Biochemist: This guanylate kinase from Chloroflexota has an isoleucine near the start of a helix, with leucines following in the next turn, where a 94-residue minibinder is modelled to sit.

The target sequence is MNKKNTIFLISGPSGVGKDTVIKILNESHSHIKNIVTITTRKIRVNEINNKDYIFVNKKEFANLVKRNKLIEWSEVYGNFYGVPKDQIDNNLKNQNKIIIKTDIQGVKKLKEKFINATTIFIMPPDIRTLLNRLKSRKTDSVEDITKRSDIAMEEIKEKKIFDHIIINKDGDLINTINQIKEIILN

The starting binder is SEFRRIYDEFMRELRRLIATGNVTAEEVLRLYRKFIRKMEKYLGPDSEFAKLLRELYDFLKSLADEGFPIEKILGDLKEFAGVFYYFVEKALSQ

Predicted starting complex, target first:
């Protein structure tokens, strides 16, 4: 059972700004660490190994599973994704606060293992904003279909899966960062 | 409840297409057309939510007509559907 205010599970739709928020918090606070997920999917041209993901082949991933090195793992469209125990353990030993970015299913699974984890969902302000963000992406943009957030919003309302729902308003990223910082640090 | 059934049916079909892994743009457009027709009937044609869905469809159709592989952004479309569900449910329960 983990201590309160040490493990933070952050989810939200693609393009809502959660990666930017996490990056800024990690860079501005040396004791806030992001857990880097391990995956078997191939690295993309705009990704950095050991920063966006730890990219391994399927044999390497199977060895991690066999050696019980993953706190949670899953198969998504032919690729495996796993959360490394060593990163969690090392950061907790060093008294760091940790952020795990995951989808809603990952939040549910990790909350079972970390009952005292704080859960945060970052939401766009409205549907129009999300649609406009989708339309403004370049037509040549390609996103990996095999790693997608499954937003089961009825589960969010009914089971109170998220302790905090933070609305990231256009042009107000600093306010969003400050709200999440208050949750993590206070 | 009818809204929930329309959404659940759409999400089941969308997840099936994603799991198949060999989806065409026409299959994606057909699925969204079906969803939009049901949502327009349920919400009314003047609903702002229905208008947003029509706008999304028109955008996807335009991209597909230009040769953009809209089947490669199914994850973004699935996330849109979930956020759409959240705001409609919120509006209906208010």
């Amino acid at each position: 059972m983990n201590k309160k205010n040490t493990i933070f599970l952050i989810s939200g739709p693609s393009g809502v700004g959660k990666d930017t928020v996490i990056k800024i918090l990690n860079e501005s606070h040396s004791h806030i660490k992001n857990i880097v997920t391990i995956t078997t999917r191939k690295i993309r041209v705009n990704e950095i190994n050991n920063k966006d993901y730890i990219f391994v082949n399927k044999k390497e991933f199977a060895n991690l599973v066999k050696r019980n090195k993953l706190i949670e793992w899953s198969e998504v469209y032919g690729n495996f994704y796993g959360v490394p125990k060593d990163q969690i353990d090392n950061n907790l030993k060093n008294q760091n606060k940790i952020i795990i970015k995951t989808d809603i299913q990952g939040v549910k699974k990790l909350k079972e293992k970390f009952i005292n984890a704080t859960t945060i969902f970052i939401m766009p302000p409205d549907i129009r904003t999300l649609l406009n963000r989708l339309k403004s992406r370049k037509t040549d943009s390609v996103e990996d279909i095999t790693k997608r957030s499954d937003i089961a919003m009825e589960e969010i309302k009914e089971k109170k899966i998220f302790d905090h729902i933070i609305i990231n308003k256009d042009g107000d990223l600093i306010n969003t960062i400050n709200q999440i910082k208050e949750i993590i640090l206070n | 409840s009818e809204f929930r059934r329309i959404y659940d049916e759409f999400m089941r079909e969308l997840r099936r297409l994603i799991a198949t892994g060999n989806v065409t743009a026409e299959e994606v457009l057909r699925l969204y057309r079906k969803f939009i027709r049901k949502m327009e009937k349920y919400l009314g044609p003047d609903s702002e939510f229905a208008k947003l869905l029509r706008e999304l469809y028109d955008f996807l159709k335009s991209l597909a007509d230009e040769g953009f592989p809209i089947e490669k952004i199914l994850g973004d479309l699935k996330e849109f559907a979930g956020v759409f569900y959240y705001f409609v449910e919120k509006a209906l329960s208010q």

Structural biologist: That is target Ile127, which faces the binder's third and fourth helices. All structures and binding effects here are computed, with no measurements behind them. Each mutant is compared with the parent, the best design so far.

Biochemist: Binder Glu89 only grazes target Lys157. Should E89D go into affinity maturation?

Structural biologist: It's optional; predicted binding seems unaffected. Asp89 forms a salt bridge with Lys157, and binder Leu63 reaches target Lys138, but neither brings a clear gain. The parent stays.

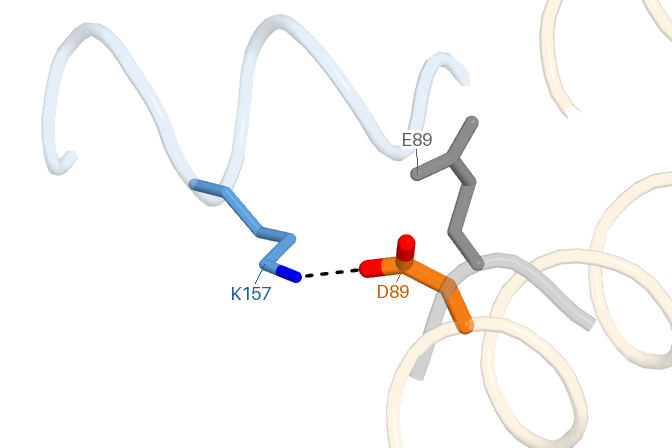
E89D beside target Lys157, with the old side chain gray, the new one orange and target residues blue. These views use one predicted model apiece and draw its polar contacts as dashes; some don't hold up in repeat predictions, and the text doesn't count them.

Biochemist: Binder Ala19 has no consistent contact with the target. What does A19S do to affinity?

Structural biologist: Nothing meaningful in the prediction, so we keep alanine. Ser19 also stays off the target, and the contacts gained and lost elsewhere apparently balance out.

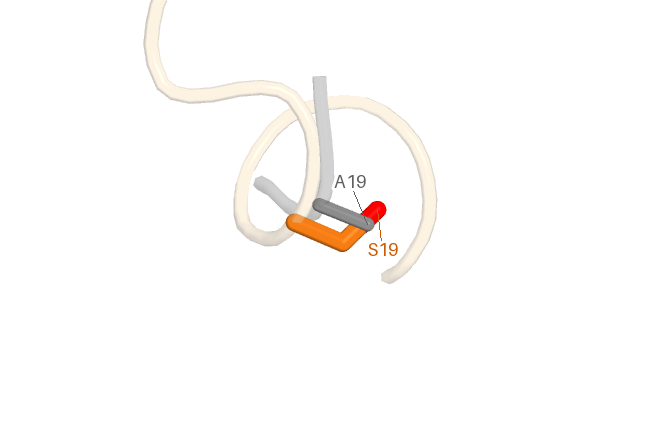
A19S, with the old binder overlaid on the new pose and no target residue near enough to draw.

Biochemist: Binder Gly82 brushes target Ile151 and Met153. Does G82Q impair binding?

Structural biologist: Yes, predicted binding is impaired, and the mutant has no reliable placement. Glycine probably lets the fourth helix approach closely where glutamine would crowd the target.

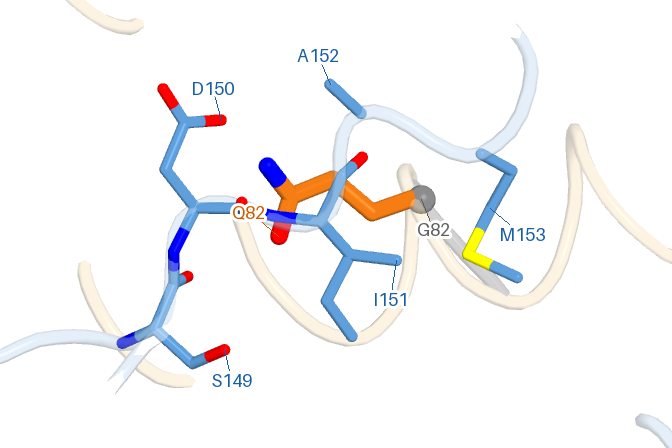
G82Q overlaid on the parent's pose, near target Ile151, Ala152 and Met153.

Biochemist: Binder Phe59 lies against target Leu134 and Lys135. Binder Glu79 touches Pro13, Ser14 and Ile151, and hydrogen-bonds to the backbone of Ser14 and Ser149. Is F59V/E79D favourable?

Structural biologist: No, it is predicted to be unfavourable, with the docking uncertain. Both side chains get shorter and may fall short of their partners, but I can't divide the blame.

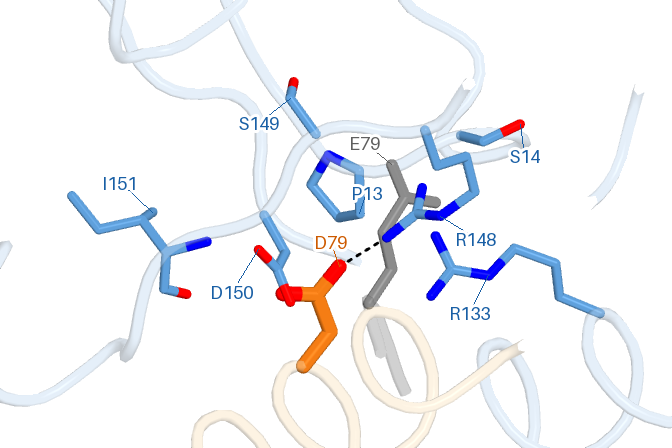
E79D near target Pro13, Ser14, Ser149 and Ile151.

Biochemist: Binder Phe87 nestles among target Met123, Pro125, Asp126 and Ile127. Should F87W go forward?

Structural biologist: No, it seems to undermine predicted binding. No convincing complex emerges; perhaps a niche that fits a phenyl ring is too tight for an indole.

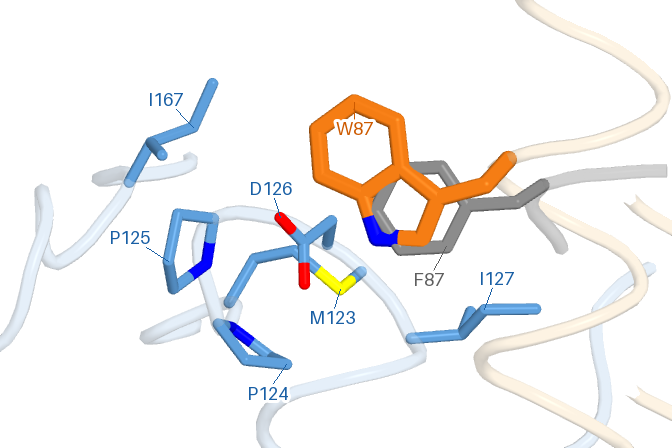
F87W beside target Met123, Pro125, Asp126 and Ile127.

Biochemist: Binder Tyr86 rests on target Met123 and Met153. What does Y86K do to affinity?

Structural biologist: It lowers the computed affinity and leaves the binding mode unresolved. Methionines pair well with aromatic rings, and a flexible, charged lysine is presumably a poor substitute.

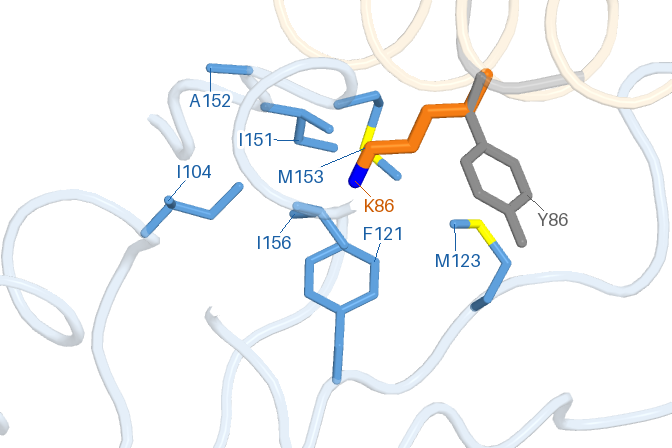
Y86K overlaid on the parent's pose, near target Met123, Met153 and Ile156.

Biochemist: Binder Phe84 touches target Ile127, while binder Tyr85 covers Met153 and Glu154. Does F84W/Y85R impair binding?

Structural biologist: Yes, the prediction is weaker, with no dependable fit. Tryptophan may crowd Ile127, or arginine may cover Met153 poorly; either could be responsible.

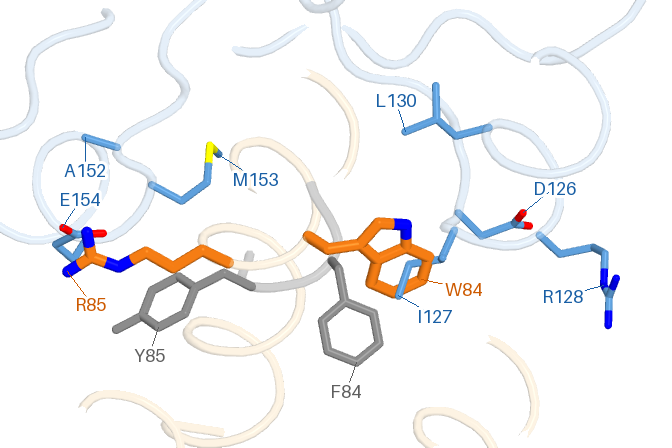
F84W/Y85R overlaid on the parent's pose, near target Ile127, Met153 and Glu154.

Biochemist: Back to binder Glu79, at the target's Ser14 backbone, and Glu89, just within reach of Lys157. Is E79Q/E89Y favourable?

Structural biologist: It is modelled as unfavourable, and the pose is doubtful. Neutral glutamine may accept backbone hydrogen bonds less strongly than glutamate, though the added tyrosine could also be the problem.

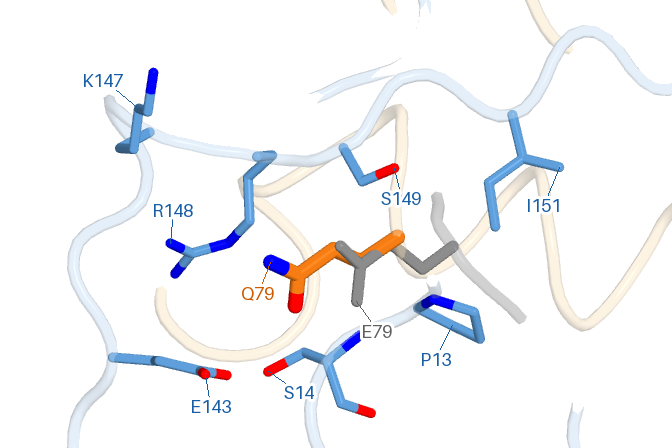
E79Q overlaid on the parent's pose, near target Pro13, Ser14 and Ser149.

Biochemist: Should F59D go forward, replacing the binder ring that meets target Leu134 and Lys135?

Structural biologist: No, binding is expected to suffer, and the mutant doesn't settle into a trustworthy position. Aspartate might seem a match for lysine, but the ring probably covers the greasy stem of Lys135, which a short carboxylate cannot.

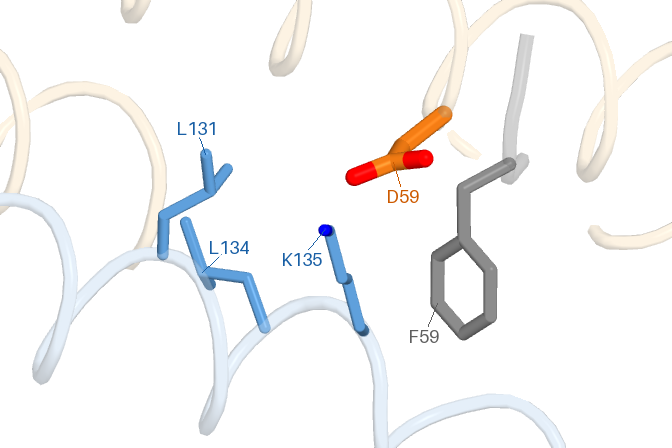
F59D beside target Leu131, Leu134 and Lys135.

Biochemist: What does E79D/Y86S do to affinity? It changes the binder's glutamate at target Ser14 and its tyrosine on the two methionines.

Structural biologist: Predicted affinity drops, and the arrangement is unclear. Aspartate has less reach and serine offers the methionines little surface, so both are plausible causes.

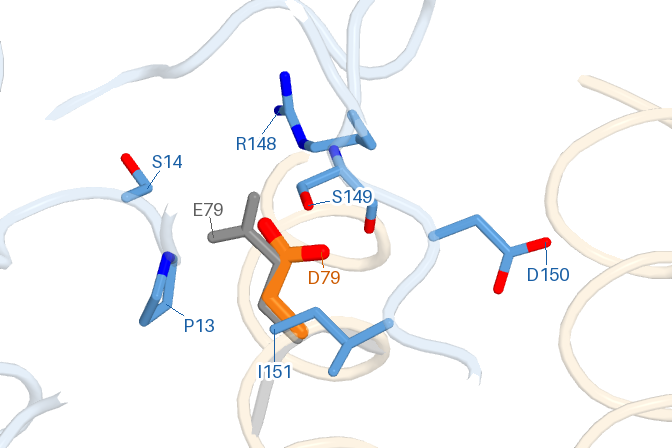
E79D overlaid on the parent's pose, near target Pro13, Ser14 and Ile151.

Biochemist: The parent still has Phe59 on target Leu134 and Lys135, and Tyr86 on Met123 and Met153. Does F59H/Y86W impair binding?

Structural biologist: No, it greatly improves predicted binding and becomes the parent. His59 keeps the Lys135 contact, while Trp86 spans target Met123, Lys157 and Ile165. Binder Glu48 gains a salt bridge to Arg128, and Ser62 and Leu63 engage Lys138, though a few contacts elsewhere lapse. Both positions remain aromatic, and the broader indole may fill its patch better, but neither mutation can be credited alone.

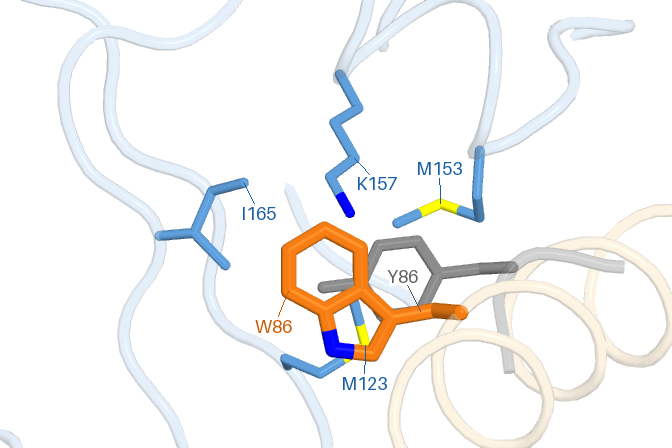
Y86W among target Met123, Met153, Lys157 and Ile165.

Biochemist: Binder Lys72 touches target Ile145 and sits near Arg137 and Arg148. Is K72Y favourable?

Structural biologist: Yes, it is predicted to be favourable, and joins F59H/Y86W in the parent. Tyr72 lies against target Asp140, Val142 and Ile145 and hydrogen-bonds to the Asp140 backbone. Binder Glu71 also picks up Val142. The gain likely comes from removing a positive charge near arginines while covering nonpolar surface.

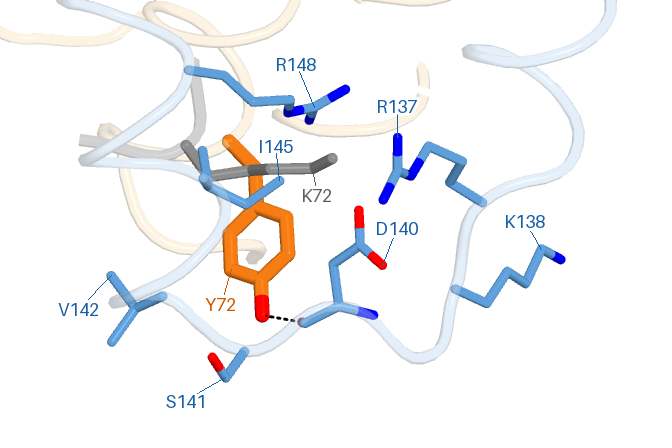
K72Y near target Arg137, Asp140, Val142, Ile145 and Arg148.

Biochemist: In this parent, binder Arg15 forms a salt bridge with target Glu154, and Phe84 still meets Ile127. Should R15L/F84M go forward?

Structural biologist: No, it seems to undermine predicted binding severely. Leu15 has no lasting contact, Met84 only skims Ile127, and binder Glu79 loses its hydrogen bond to the Ser14 backbone. Losing either the ion pair or the ring could loosen the interface.

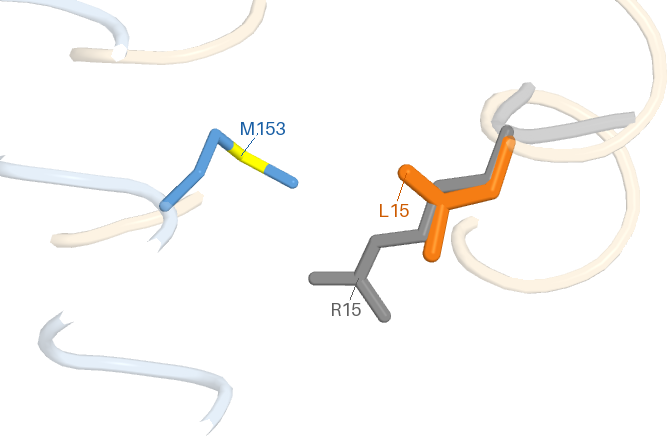
R15L near target Met153, with the old binder overlaid on the new pose.

Biochemist: What does F84Y alone do to affinity, at that same contact with target Ile127?

Structural biologist: It lowers the computed affinity sharply. Tyr84 still touches Ile127; binder Glu79 loses its packing with Ser14, and Lys78 gains Met153. Those shifts hardly explain so large a drop. The hydroxyl may be poorly accommodated in nonpolar surroundings.

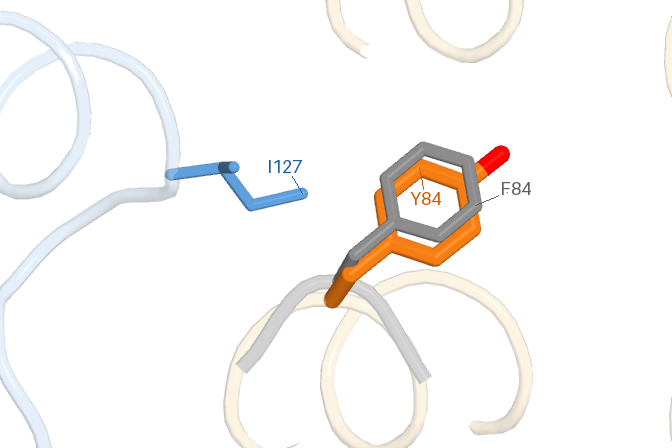
F84Y beside target Ile127.

Biochemist: Binder Glu71 contacts target Tyr77 and Val142. Binder Glu79 now touches Pro13, Ser14 and Leu130, hydrogen-bonding to both the backbone and side chain of Ser14. Does E71I/E79H impair binding?

Structural biologist: Yes, predicted binding is impaired, so the parent stands. Ile71 makes only glancing contact with Val142, Ile145 and Thr146. His79 reaches Arg148 and Ile151 and keeps Pro13 and the Ser14 backbone bond, but loses Leu130 and the bond to the serine side chain. Weaker anchoring at either position could account for it.

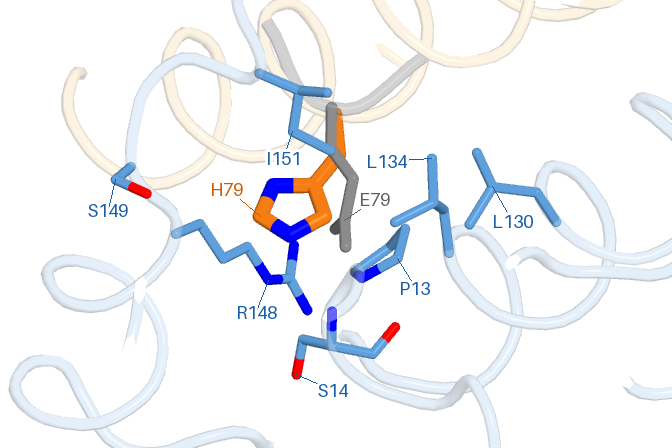
E79H near target Pro13, Ser14, Arg148 and Ile151.

Biochemist: Which design is best overall?

Structural biologist: The one carrying F59H/K72Y/Y86W. It is predicted to bind far better than the start, with a confidently modelled interface.

Its sequence is SEFRRIYDEFMRELRRLIATGNVTAEEVLRLYRKFIRKMEKYLGPDSEFAKLLRELYDHLKSLADEGFPIEYILGDLKEFAGVFYWFVEKALSQ

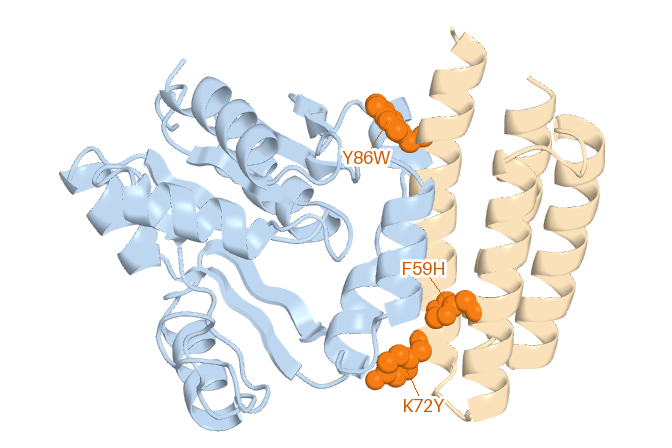
The final complex, with the target pale blue, the binder pale orange and the side chains changed from the start as orange spheres.

Biochemist: What does this target want from a binder?

Structural biologist: The predictions favour a hydrophobic centre, with binder Phe49, Leu52, Leu56, Phe80, Val83, Phe84 and Phe87 covering the target surface around Met123, Ile127, Leu130 and Leu131. Around that centre they favour rings: tryptophan at 86 against the methionines, paired with histidine at 59 against Lys135, and tyrosine at 72 over Val142 and Ile145.

Binder Glu79 anchors to target Ser14 and looks worth keeping, although it is only ever replaced alongside another mutation. At the rim, binder Glu48 and Glu55 pair with Arg128, Glu55 also with Lys135, and Arg15 with Glu154, though an added salt bridge at 89 makes no clear difference.

The predictions argue against replacing Phe84 or Phe87 even with similar aromatics, putting a glutamine's bulk at Gly82, trading the ring at 59 for aspartate or that at 86 for lysine, and leaving a positive charge at 72 beside the target's arginines.